Designing a nanobody against a Bacteroidota RING-type domain-containing protein

A tryptophan on a helix is the most distinctive residue of this site on the target, a RING-type domain-containing protein from Bacteroidota. Aliphatic and acidic residues surround it, and neighboring loops contribute a tyrosine and several basic side chains.

Target sequence: MAEVRIACPKCDWEPDGKPYWSCTCGHVWNTFDTGGRCPACKKQWEWTQCVVHAGGCLAMSPHLDWYRGLDEWLEEEISKIEVIVETS

Starting nanobody: QVQLQESGGGLVQAGGSLRLSCAASGTDSFFIFMGWYRQAPGKERELVAGILLKIRTVYADSVKSRFTISRDNAKNTVYLQMNSLKPEDTAVYYCAAIRITEGLKRYWGQGTQVTVSS

Predicted complex (target, then binder):
Amino acid sequence: MAEVRIACPKCDWEPDGKPYWSCTCGHVWNTFDTGGRCPACKKQWEWTQCVVHAGGCLAMSPHLDWYRGLDEWLEEEISKIEVIVETS
Amino acid sequence: QVQLQESGGGLVQAGGSLRLSCAASGTDSFFIFMGWYRQAPGKERELVAGILLKIRTVYADSVKSRFTISRDNAKNTVYLQMNSLKPEDTAVYYCAAIRITEGLKRYWGQGTQVTVSS
Repeated sequence: MAEVRIACPKCDWEPDGKPYWSCTCGHVWNTFDTGGRCPACKKQWEWTQCVVHAGGCLAMSPHLDWYRGLDEWLEEEISKIEVIVETS
Repeated sequence: QVQLQESGGGLVQAGGSLRLSCAASGTDSFFIFMGWYRQAPGKERELVAGILLKIRTVYADSVKSRFTISRDNAKNTVYLQMNSLKPEDTAVYYCAAIRITEGLKRYWGQGTQVTVSS
């Protein structure tokens, strides 16, 4: 079974749903609810810093690299593509 | 609550083209996946095409080079351009979107019929 999860690319820390990230506009939110977009000012954050005081690290990584397990999920979805021929 | 609105289906002769659209409610929603599945009578629903993480496109082998998926991020909308249609493409096409923050909850559209006559 594919396990899609959110984890820091450097230290594997997994966010707990709390709003740790702040925008330059001052808004604080859980960046993974919006895929890196600030819901207040609409700025798209392409990089996401890990949270050292919550058990993570200081690394700043591309936001999309935090989404893990997608290759395995995709392989499972693709393997369903050719289900066809044997029906009456 | 997320709603997916599909449009663009219909009847077309083999070799023809159709363009499907799917718009999701809310511009701030993030979907790790948006795409299209199809289901022909008596068959299982299958992935046709999708966009993963807004940028990674995937296609079923049976539609590769004939179908093109694209995304309009400003509208949270995906499009499926279907060219060189074959009778085998006849099916109900369903838009799907997946949110990671809801335990990979998969949202489905109502489905739109595509019928390709020979």

All structures and binding changes here are computed predictions, not measurements. Numbering runs sequentially along each chain and follows no antibody scheme. Each trial makes substitutions in the incumbent, the best binder so far, and is compared with it.

1. What does F30->L/I100->L do in CDR1 and CDR3? Result: The pair is computed to be unfavorable. Binder F30 lies against target T34, G35 and Y67, whereas leucine only grazes the first two. The pose shifts, and position 100 keeps target Y67 but loses V4 and I6.

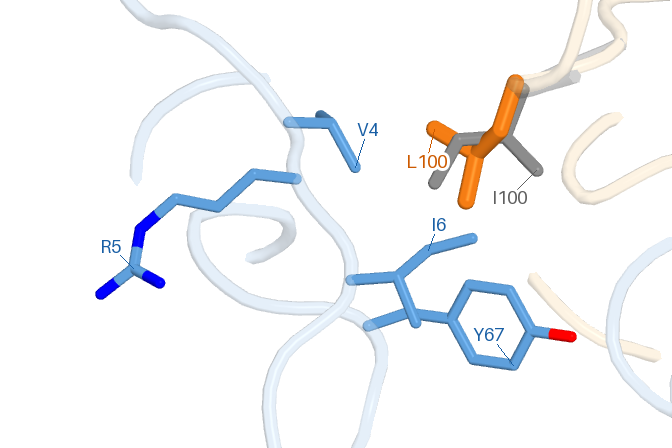
I100->L beside target V4, I6 and Y67, with the old side chain gray, the new one orange and target residues blue. Here and below, any dashes link polar atoms that lie close in one sampled model; the text counts only contacts that most of the models share.

2. How does F30->G/R56->T/I98->L fare across the three CDRs? Result: It is predicted to be severely damaging, and no reliable complex emerges. The substitutions remove binder F30's ring, eliminate R56's salt bridge to target D71 and reshape the side chain against target W73. Their effects cannot be separated.

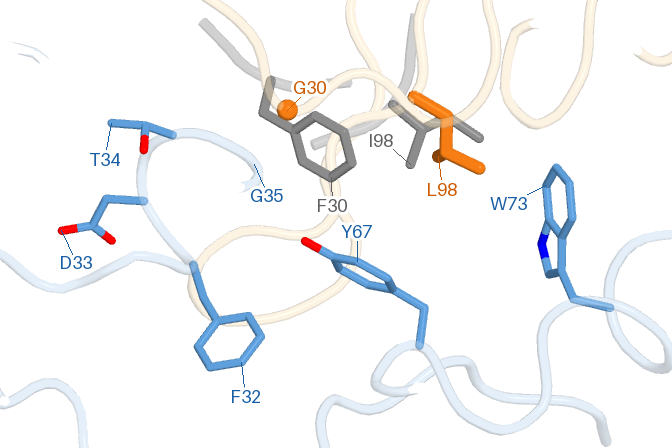
F30->G and I98->L near target T34, G35, Y67 and W73.

3. What about I100->L alone? Result: It is predicted to be tolerated, and the incumbent stays. Leucine covers target V4, I6 and Y67 as isoleucine does, which points to F30->L as the liability in trial 1.

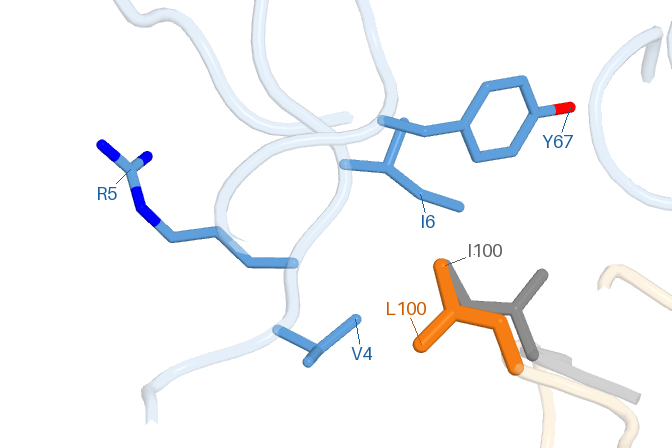
I100->L with target V4, R5, I6 and Y67.

4. What follows from F33->L/V58->L, in CDR1 and CDR2? Result: The combination is computed to be unfavorable. The leucines retain the contacts with target W73 and L74, respectively, but binder L52 loses W73. Poorer packing around the tryptophan may be responsible.

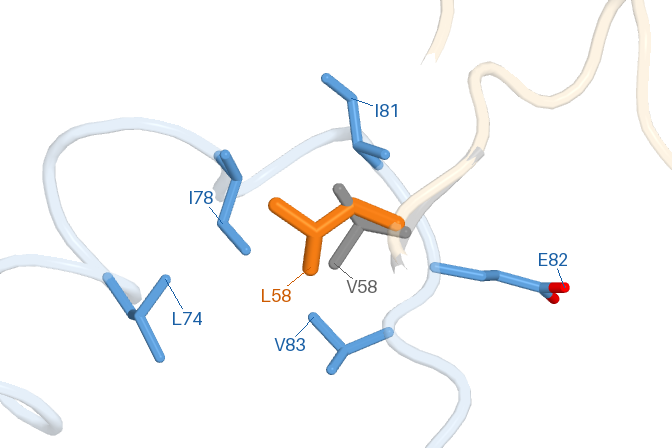
V58->L near target L74 and I78, with the old binder laid onto the new pose.

5. Does I55->V in CDR2 matter? Result: It is computed to be neutral and is not kept. Isoleucine brushes target L64 and valine brushes target S88, so little packing seems at stake.

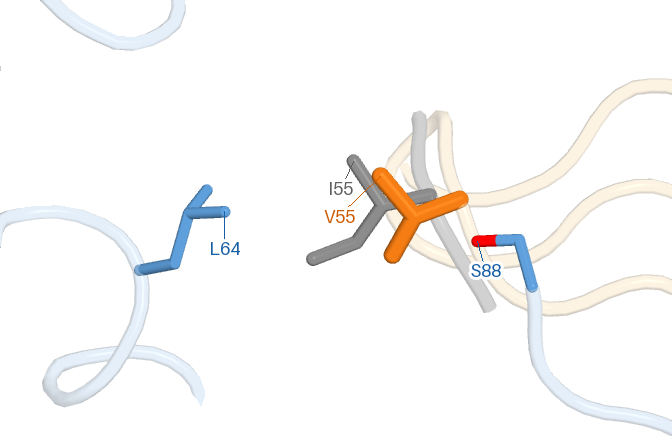
I55->V with target L64 and S88.

6. What happens with F30->L/R106->N, in CDR1 and CDR3? Result: The pair is predicted to be highly damaging, leaving the pose uncertain. Besides the loss of binder F30's ring, neutral asparagine cannot reproduce R106's salt bridge to target E77. Both may contribute.

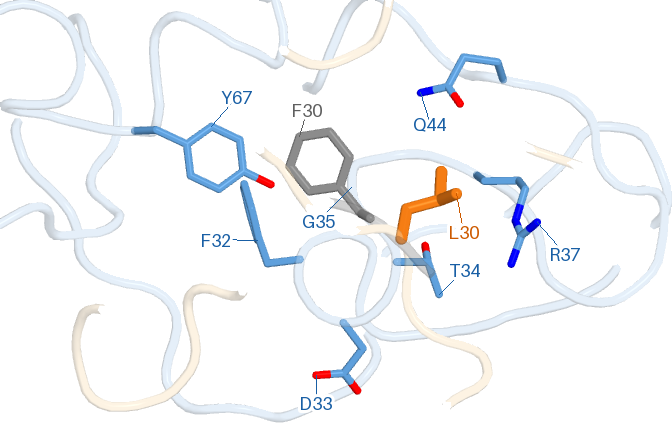
F30->L near target T34, G35 and Y67.

7. How does I98->F in CDR3 compare? Result: It is predicted to be advantageous and becomes the incumbent. Both side chains meet target W73, but phenylalanine plausibly offers the indole a broader, flatter partner. The gain comes although binder D28 loses its salt bridge to target K42 and binder L104 leaves target V4.

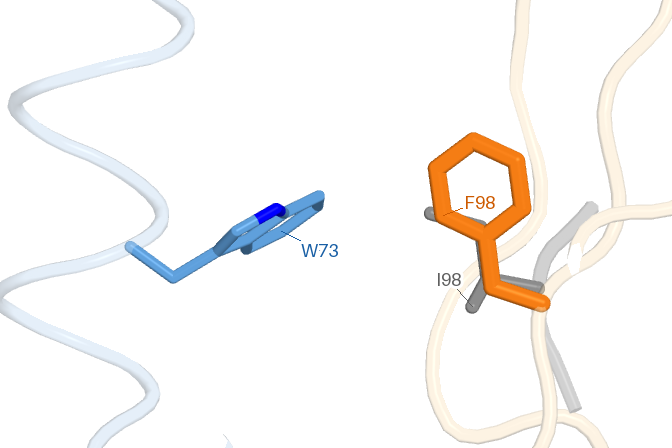
I98->F beside target W73.

8. What is the effect of F30->Q/R106->H? Result: It is computed to be strongly unfavorable, with no dependable pose. In the incumbent, binder R106 only skims target W73 and E77, while F30 packs against target T34, G35 and Y67 and forms a backbone hydrogen bond with D33. That makes the polar replacement of F30 the likelier cause, though it is not isolated.

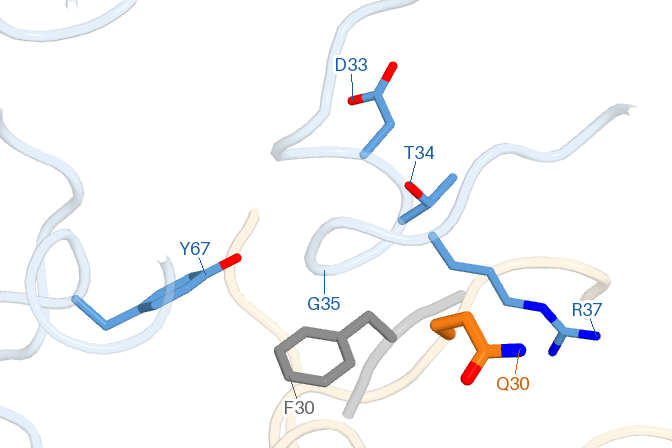
F30->Q near target D33, T34, G35 and Y67.

9. How does CDR1 take D28->L/I32->L? Result: The change is predicted to be very damaging. Binder position 28 loses its faint contacts, and position 32 still meets target Y67. However, the pose moves: binder F30 and L53 both leave Y67, and F30 loses its backbone hydrogen bond. Disruption around the tyrosine may explain the drop.

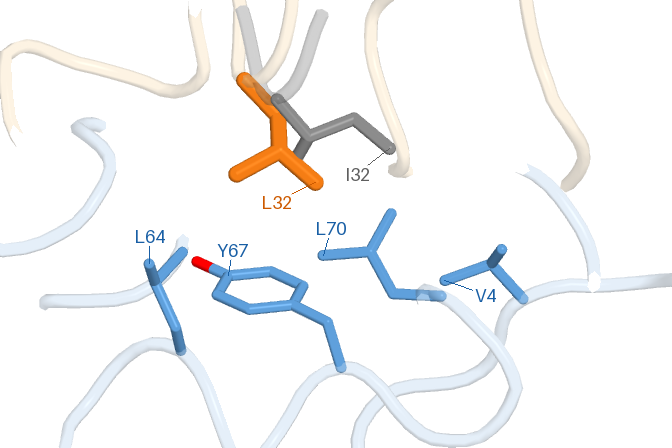
I32->L among target L64, Y67 and L70.

10. What comes of F30->I/L53->W, in CDR1 and CDR2? Result: The pair is computed to be strongly unfavorable. Binder L53 rests on target L64, Y67 and L70, while tryptophan lies against G35, Q44, H63 and L64 in a shifted pose. Isoleucine at 30 moves toward target T34 and R37. Neither reaches Y67, so hydrophobic packing appears to be traded for more polar surroundings.

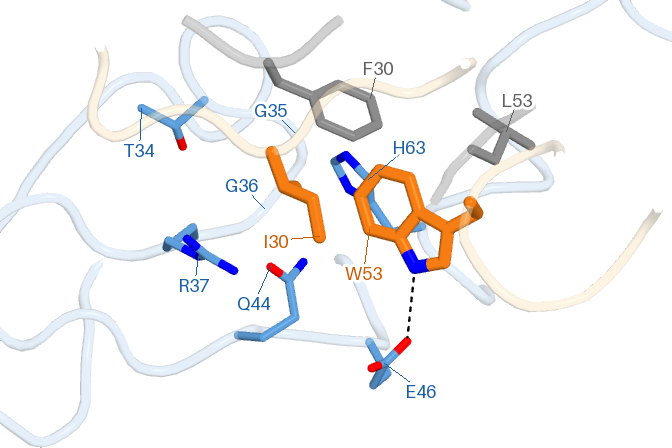
L53->W and F30->I near target T34, G35, R37, Q44 and H63.

11. What does I100->L do with binder F98 present? Result: Here it is computed to be unfavorable. Position 100 exchanges target R5 for Y67 while keeping V4 and I6. The pose shifts and adds contacts elsewhere, but binder F30 loses its backbone hydrogen bond and L53 leaves target L70. Compared with trial 3, this suggests that the effect depends on context.

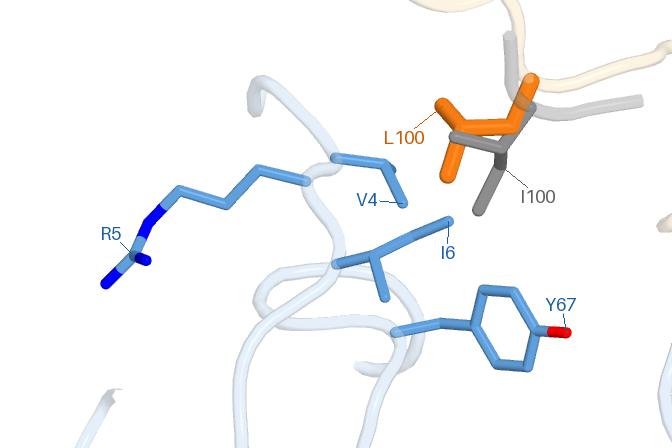
I100->L against target V4, R5, I6 and Y67.

12. How does I32->L/R56->L/I100->V fare across the CDRs? Result: The trio is predicted to be severely damaging. In an altered pose, binder L32 reaches target Y67 and L70, and V100 meets V4, I6 and Y67. Leucine at 56 finds no lasting partner, making the lost salt bridge to target D71 a plausible cause, though not the only candidate.

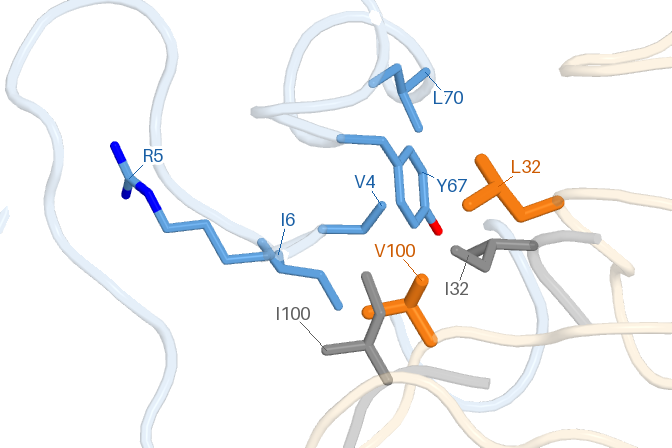
I100->V and I32->L near target V4, I6, Y67 and L70.

13. What about S29->I/F33->L/E102->T, in CDR1 and CDR3? Result: The set is predicted to be tolerated, leaving the incumbent in place. Binder I29 and T102 make no persistent contact, while L33 keeps target W73 and adds L74. The pose moves, and new packing on target L70 and I78 may offset losses at Y67. A ring at binder position 33 seems dispensable here.

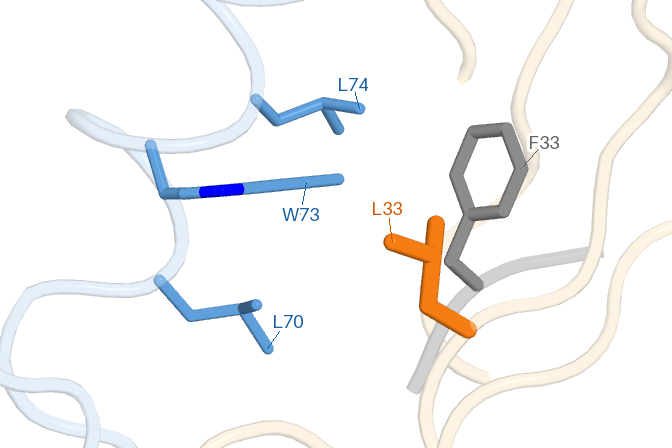
F33->L beside target W73 and L74.

14. What does L53->F do in CDR2? Result: It is computed to be unfavorable. Phenylalanine touches target L64, Y67 and L70, just as leucine does, so the contacts alone do not explain this. The accompanying pose shift suggests that the larger ring fits less comfortably.

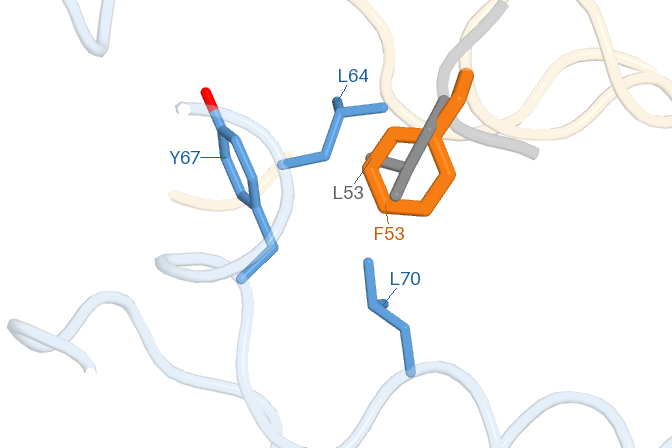
L53->F among target L64, Y67 and L70.

15. How does V58->I in CDR2 compare? Result: It is computed to be neutral, so valine stays. Either side chain packs against target L74, which apparently leaves room for an extra methylene. Binder L104 regains target V4 without evident benefit.

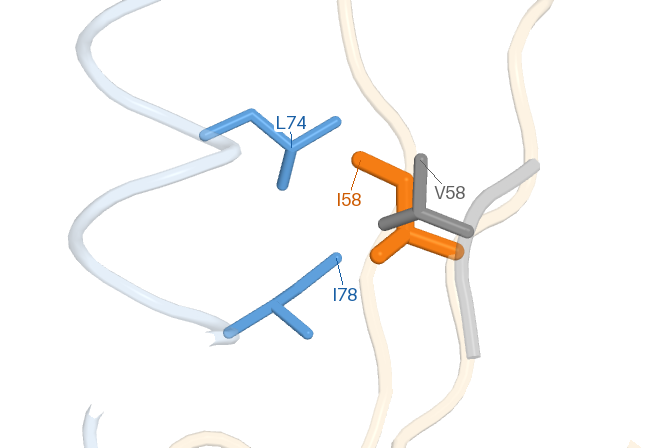
V58->I near target L74 and I78.

16. What follows from K54->G/I100->L, in CDR2 and CDR3? Result: The pair is computed to be favorable, and both enter the incumbent. Binder L100 meets target V4, I6 and Y67 as in trial 11, so the difference lies with K54->G. Neither lysine nor glycine holds a target contact; glycine may instead let CDR2 settle differently. In the new pose, binder I32, F33 and E44 gain target L70, L74 and I81, respectively, although binder F30 and L53 give up some contacts.

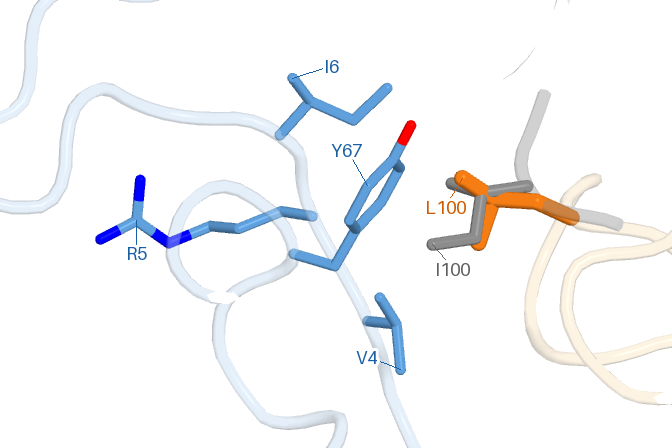
I100->L near target V4, R5, I6 and Y67.

17. What happens with L53->Q/R106->S? Result: The pair is predicted to be highly damaging. Glutamine hydrogen-bonds to the backbone of target G35 and keeps L64 but loses Y67. Serine forfeits binder R106's salt bridge, which in this incumbent is to target E82. One hydrogen bond probably cannot repay the lost packing and charge pairing.

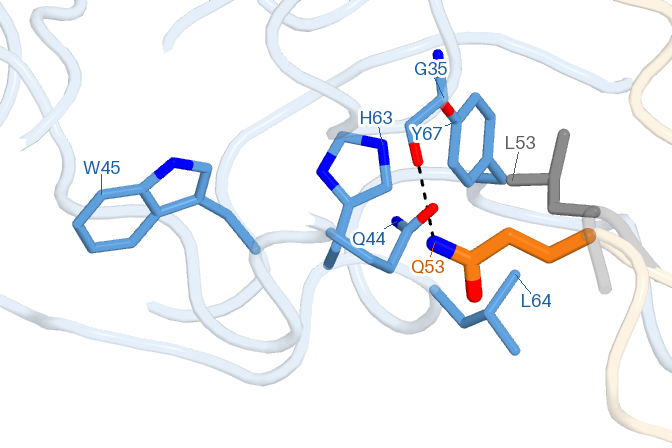
L53->Q near target G35, L64 and Y67.

18. How does S29->I/I55->V/E102->T fare across the CDRs? Result: It is predicted to be advantageous, and all three are carried forward. The new side chains touch little, and binder position 55 actually withdraws from target Q44 and E46. The pose shifts so that binder D28 forms salt bridges with target R37 and K42 and packs against P39. The gain is probably indirect and cannot be assigned to one substitution.

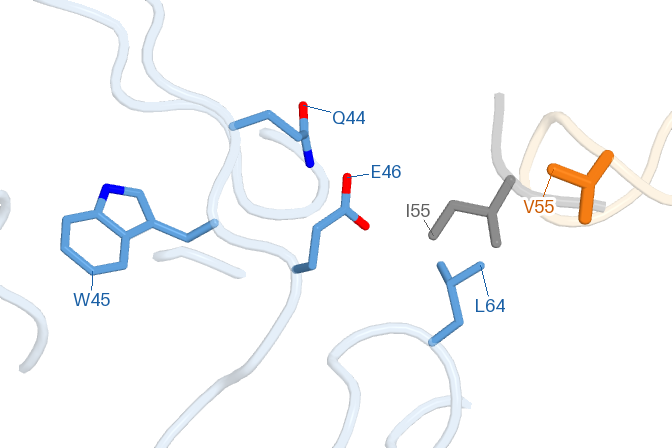
I55->V near target Q44, E46 and L64.

19. What is the effect of D28->E/L53->F/L100->D? Result: It is computed to be strongly unfavorable, and no credible complex forms. Glutamate lengthens the side chain paired with target R37 and K42, and phenylalanine repeats trial 14's substitution. Aspartate puts a charge where leucine covers target V4, R5 and I6, a likely cost given the two aliphatic partners.

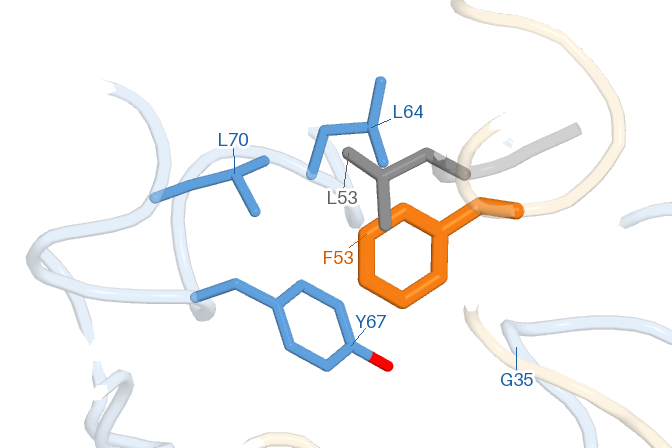
L53->F near target G35, L64, Y67 and L70.

The best design overall comes from trial 18 and carries S29->I/K54->G/I55->V/I98->F/I100->L/E102->T. Its modelled interface is confident, and it is predicted to bind far better than the start.

Final nanobody: QVQLQESGGGLVQAGGSLRLSCAASGTDIFFIFMGWYRQAPGKERELVAGILLGVRTVYADSVKSRFTISRDNAKNTVYLQMNSLKPEDTAVYYCAAFRLTTGLKRYWGQGTQVTVSS

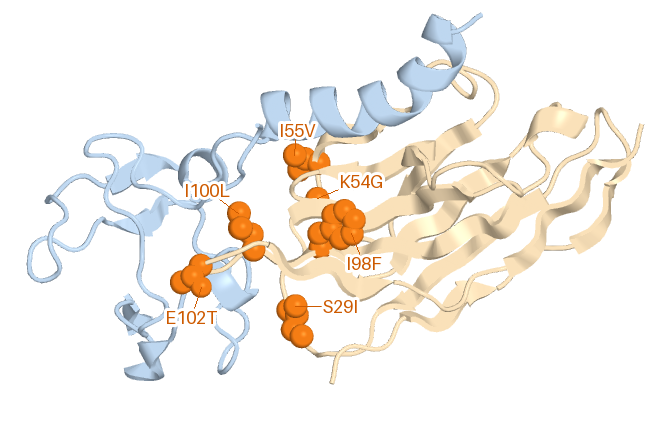
The final complex, with the target pale blue, the binder pale orange and side chains that differ from the start as orange spheres.

The predictions favor a hydrophobic center around target W73 and Y67. Binder position 98 does better against W73 with phenylalanine than with isoleucine, flanked by F33 and L52. Around Y67, they favor phenylalanine at binder position 30, isoleucine at 32 and leucine at 53. Valine or isoleucine at 58 suits target L74, while isoleucine or leucine at 100, depending on context, covers target V4 and I6. Glycine at 54 appears to help indirectly.

Complementary charges border this center: binder D28 pairs with target R37 and K42, R56 with D71, R99 with D33, and R106 with E77. The predictions argue against replacing binder F30, placing an aromatic or polar residue at 53, putting a charge at 100, or removing the arginines at 56 and 106, although most of these warnings come from combined substitutions.